Mutating a minibinder against a Receptor L-domain protein

We began with a helical minibinder of 85 residues, its second and third helices lying against strands and loops of a Receptor L-domain domain-containing protein from Pentatominae.

The target: MRALGKHTENRSTKMLSKGTTANLNQGNGGDYLIEINGNVLNVYGQGALRFIDRPWNTSKAKEVTTVKFSYLDFNYISLILGRVKYRFPKAENYCFVETNIYCLGQINALADIQGLTSLTIEKKGNPISEKEWRSYAIYRLSHWGLKTINESQVWTYN

The starting binder: MDDLEKLLEELRKEARKLSGVDDGERSEAFQALLEGFREEADEAKTPDERAKIERIRELAIRIFVGGSPKQSDDIMDEIFKVAND

Predicted structure:
Amino acid sequence: MRALGKHTENRSTKMLSKGTTANLNQGNGGDYLIEINGNVLNVYGQGALRFIDRPWNTSKAKEVTTVKFSYLDFNYISLILGRVKYRFPKAENYCFVETNIYCLGQINALADIQGLTSLTIEKKGNPISEKEWRSYAIYRLSHWGLKTINESQVWTYN
Amino acid sequence: MDDLEKLLEELRKEARKLSGVDDGERSEAFQALLEGFREEADEAKTPDERAKIERIRELAIRIFVGGSPKQSDDIMDEIFKVAND
């Protein structure tokens, strides 16, 4: 399988060898995709997180500056943020799309990202958008180098 | 151009199928569609056309990965709006 998208994965979600029984795969209600497109690592869906450490092309991995997480729960993303920076050392822009970020305390996990300079939390699917999260993020993250906070919903419509 | 239109019609068919039925076959069909959109974007003649196709592919991924039936209908409406721009 030589596709650039989800199909470049070794079919590991359907493989029976990843510490699973033969019937674990029917438990997902959705699929996943993880791919590099230009300078962006796109991570779609819960199942994609286990492939952060796949053997990426080194030249492509070194050029990734933006990591975009879509359609998966932030609490699982927060567990792997340290591994993202190791694999993608230029990653400094982090985007969260429909990731169920709902409380200010979850912002604290972003302080563990070395080199985070731009944070985007899209309004849709992130209940934290109903709170004054921008002020809190500045308070917690500016000492770590945060320079930009964008609300993608405003930029998307512009 | 005809290839993009064929992809959009096939996407509409797959988006209307109930999630959870024929998961393996649905997943393969969506994967093939996502690859098709990638190929069309790579073959686009202008940056604007490429950006349009990439936007459509992004919206299709949203259906594929986690959309509810209601979200899928709304997303398909957006896809066709983007395609007609």

Binder I61, F64 and V65 rested on a patch formed by target D31, L33, Y44 and Y71, flanked by salt bridges to target E35, K68 and E98. Nothing was measured in a lab; every structure and outcome here was computed.

Trial 1. We started with R38S/I61Y. Binder R38 paired with target E35, and I61 sat against target L33 and Y44. When the binder carried both mutations, its predicted affinity fell sharply. No reliable pose emerged, perhaps because of lost charge pairing, a crowding ring, or both.

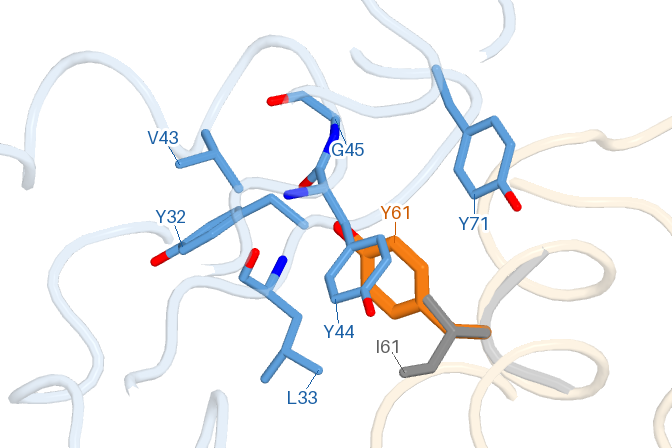
I61Y overlaid on the parent's pose near target L33 and Y44, with the old side chain gray, the new one orange and target residues blue. Throughout, dashed lines are the polar contacts of just the one model drawn; the text goes by what most predictions agree on, which may be fewer bonds.

Trial 2. Next came E58D/Q71D. Binder E58 contacted target Y44 and K68, while Q71 grazed target E98. As a result of the pair, modelled affinity roughly held, and the parent stayed. Binder D58 preserved the hydrogen bond and salt bridge in a shifted pose, suggesting that a shorter acid could serve.

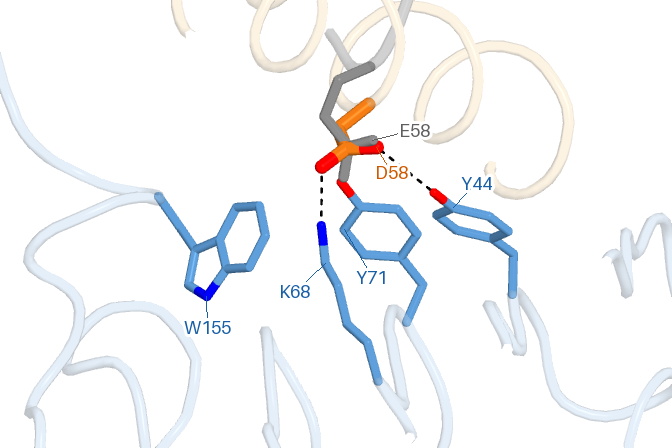
E58D beside target Y44, K68 and Y71.

Trial 3. S27R replaced a serine that hydrogen-bonded to target D31. The binder bearing it was predicted to engage more tightly, and became the parent. The pose adjusted, and the arginine lay against target Y32 and hydrogen-bonded to its backbone, so longer reach probably helped.

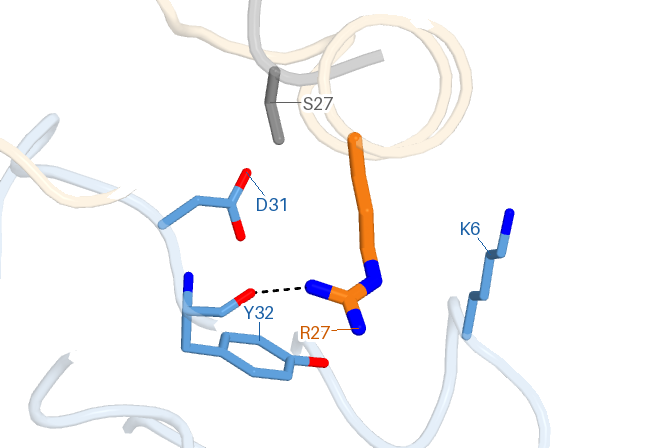
S27R beside target D31 and Y32.

Trial 4. R27M/R62L changed that arginine along with binder R62, which touched target Y71 and paired with target E98. With these mutations, expected affinity dropped steeply. The binder could not be placed with confidence, plausibly because hydrophobic side chains cannot replace either arginine's polar bonds.

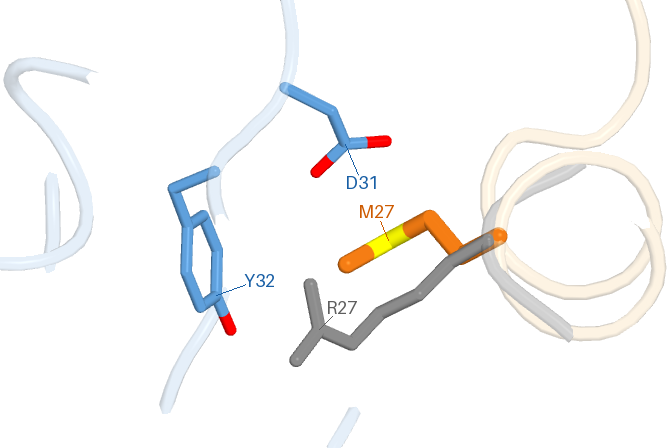
R27M overlaid on the parent's pose near target D31 and Y32.

Trial 5. L34Q/R57I altered a leucine that brushed target L33 and an arginine paired with target E35. As a result, computed affinity decreased. Neither replacement kept a stable contact. The lost salt bridge was a likely cause, though the two effects were not separated.

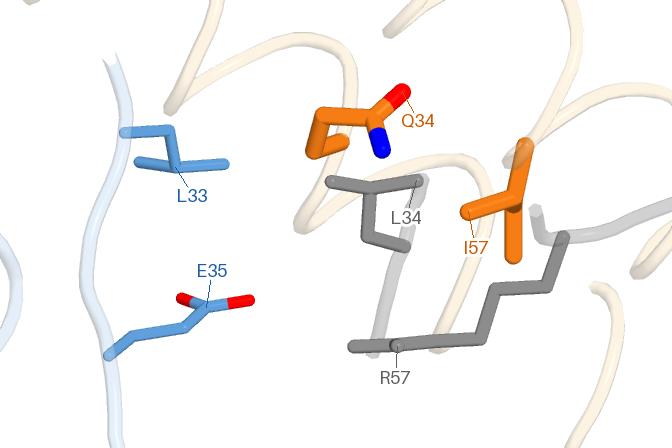
L34Q/R57I near target L33 and E35.

Trial 6. R62K exchanged the arginine facing target Y71 and E98 for lysine. This binder was modelled to engage about as tightly as the parent, which was retained. Lysine kept both contacts, apparently an adequate substitute despite sitting near the like charge of target K124.

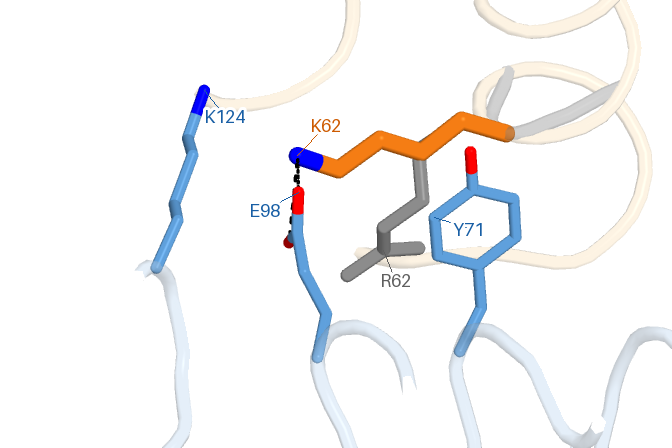
R62K near target Y71, E98 and K124, with the parent overlaid on the new pose.

Trial 7. R27S/F64N replaced the arginine on target Y32 and the phenylalanine on target D31. When the binder carried both, predicted affinity fell a long way. It adopted a different pose, with binder S27 skimming target L16 and T21, and binder N64 scarcely reaching target D31. The original pair had probably helped fix its orientation.

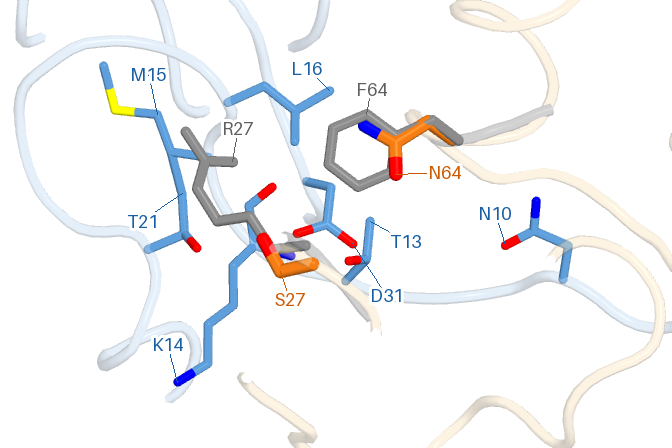
R27S/F64N near target L16, T21 and D31, with the parent overlaid on the new pose.

Trial 8. S19L/F64L changed a loop serine that had no lasting target contact, plus the same phenylalanine. As a result, modelled affinity decreased greatly. No dependable pose remained, so contacts could not show which mutation mattered.

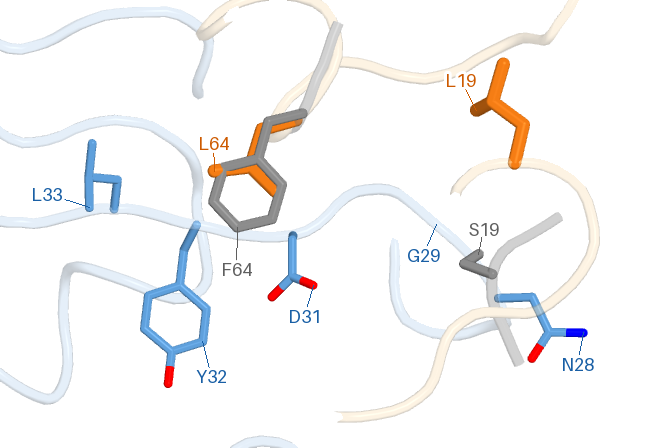
S19L/F64L overlaid on the parent's pose near target N28, G29 and D31.

Trial 9. F64L alone replaced the ring resting on target D31. This binder was predicted to engage less tightly than the parent. Leucine only grazed target D31 and Y32, suggesting that the broad ring fitted this loop better. The milder loss than in trial 8 implied that S19L had also done harm there.

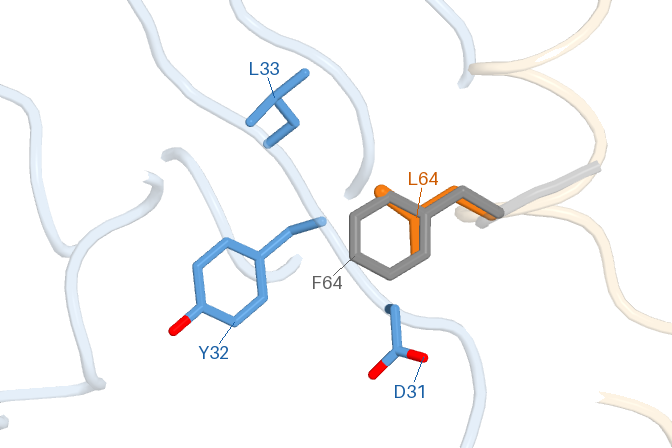
F64L near target D31 and Y32, with the parent overlaid on the new pose.

Trial 10. R38E/R57S changed both arginines that paired with target E35. With these mutations, expected affinity plunged. No credible pose was found. Removing both positive charges while putting an acid near that glutamate probably turned attraction into repulsion.

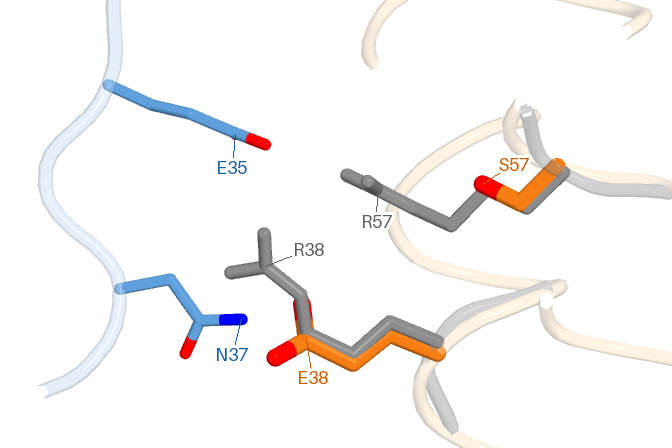
R38E/R57S overlaid on the parent's pose near target E35 and N37.

Trial 11. R57E reversed the charge of just one partner of target E35. As a result, computed affinity decreased sharply. The binder had no reliable placement even with its R38 intact, which pointed to a need for positive charge at binder position 57.

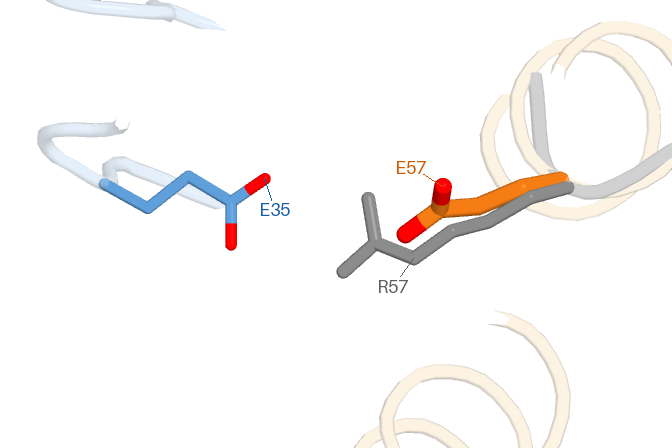
R57E overlaid on the parent's pose near target E35.

Trial 12. V65S replaced a valine nestled among target D31, Y32, Y44 and Y71. The binder bearing it was predicted to engage far less tightly than the parent. Its pose was uncertain; a small, polar serine presumably could not fill the space between those aromatic rings.

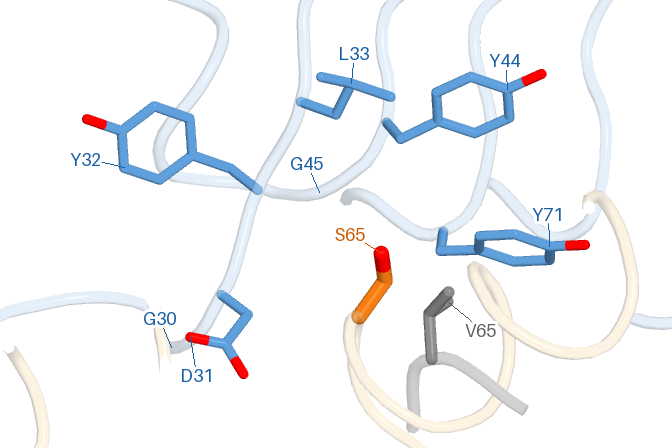
V65S among target D31, Y32, Y44 and Y71.

Trial 13. Q31L/D42E lay in the second helix, where binder Q31 brushed target L33 and binder D42 had no consistent partner. When the binder carried both, predicted affinity rose, and it became the parent. The pose shifted, yet the leucine still only brushed target L33 and the glutamate found no partner. These contacts did not explain the gain.

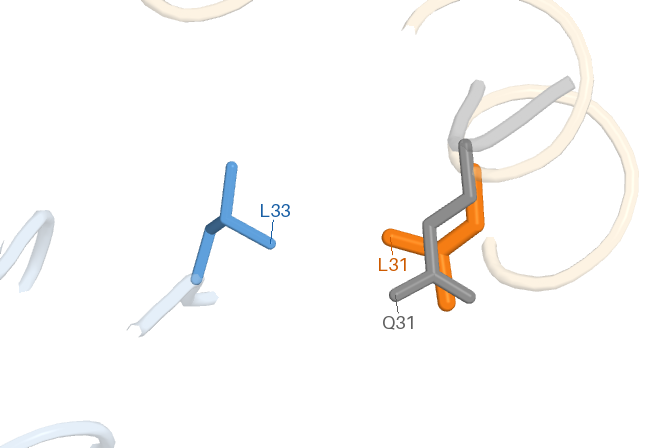
Q31L beside target L33.

Trial 14. Then came D23E/R27A. Binder D23 hydrogen-bonded to target Q26, while R27 now paired with target D31 besides holding target Y32. As a result of these mutations, modelled affinity decreased. The glutamate lost the hydrogen bond and the alanine hardly reached target D31; either loss could have contributed.

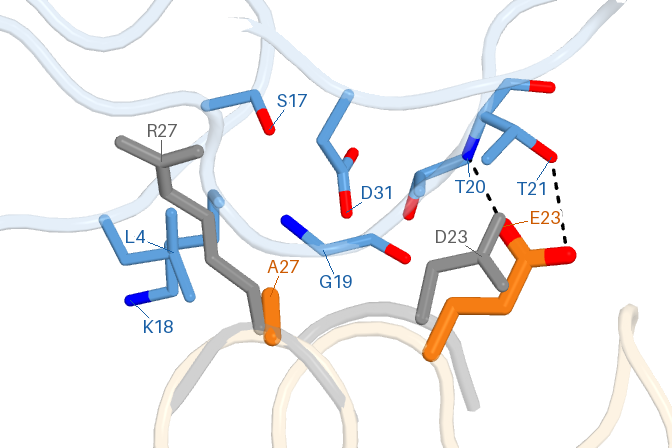
D23E/R27A near target T21 and D31, with the parent overlaid on the new pose.

Trial 15. R62K/G66I changed the arginine on target Y71 and E98, and a glycine skirting target N28, G29 and G30. This binder was predicted to engage more tightly than the parent, and replaced it. Lysine kept the arginine's contacts, isoleucine grazed target G30, and in the shifted pose binder V65 gained a backbone-to-backbone hydrogen bond with target D31. Since R62K had been neutral earlier, G66I may have reseated the helix, but it was never tested alone.

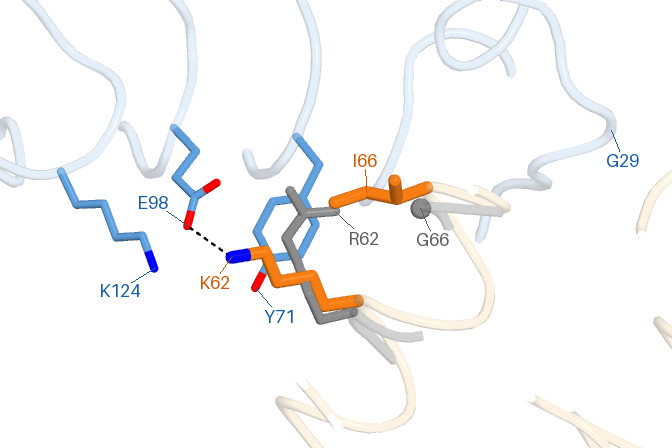
R62K/G66I near target G29, Y71, E98 and K124.

Trial 16. D22I/E35D changed two binder acids, in a loop and the second helix respectively, neither in sustained contact with the target. With both mutations, expected affinity fell. The pose moved, the isoleucine lightly touched target G30 and D31, and the aspartate stayed unengaged, leaving the cause unclear.

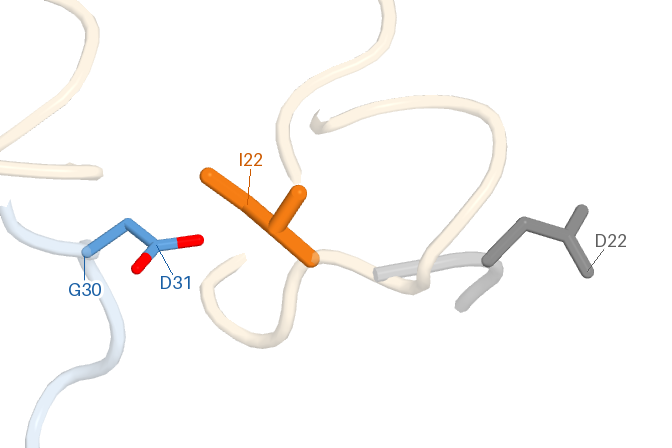
D22I near target G30 and D31, with the parent overlaid on the new pose.

So the best design came from trial 15. It carried S27R/Q31L/D42E/R62K/G66I, had a confidently modelled interface, and was predicted to bind far more tightly than the start.

Its sequence: MDDLEKLLEELRKEARKLSGVDDGERREAFLALLEGFREEAEEAKTPDERAKIERIRELAIKIFVIGSPKQSDDIMDEIFKVAND

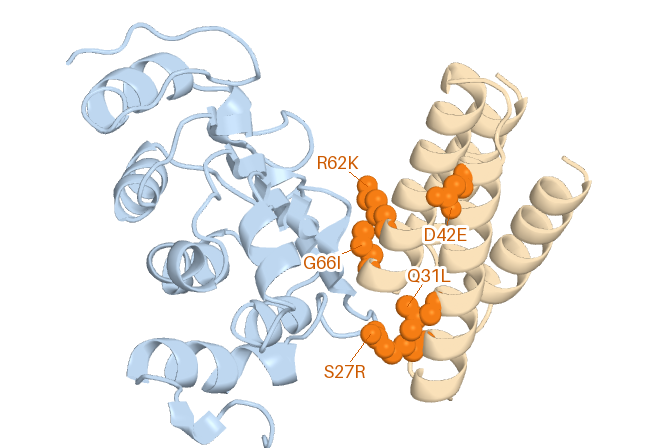
The final complex, with the target pale blue, the binder pale orange and side chains that differ from the start as orange spheres.

What, then, did this target want? The predictions favored a hydrophobic core on the binder's third helix: valine at 65 among the target's tyrosines, phenylalanine at 64 against target D31, and probably isoleucine at 61 on target L33 and Y44. Around that core they favored complementary charges, with binder R57 facing target E35, binder R27 reaching target D31 and Y32, lysine or arginine at 62 for target E98, and an acid at 58 bonding to target Y44. Binder L31, E42 and I66 came with predicted gains, though their individual roles remained unresolved. The clearest things to avoid were an acid at binder position 57, a small polar residue at 65, and loss of the ring at 64.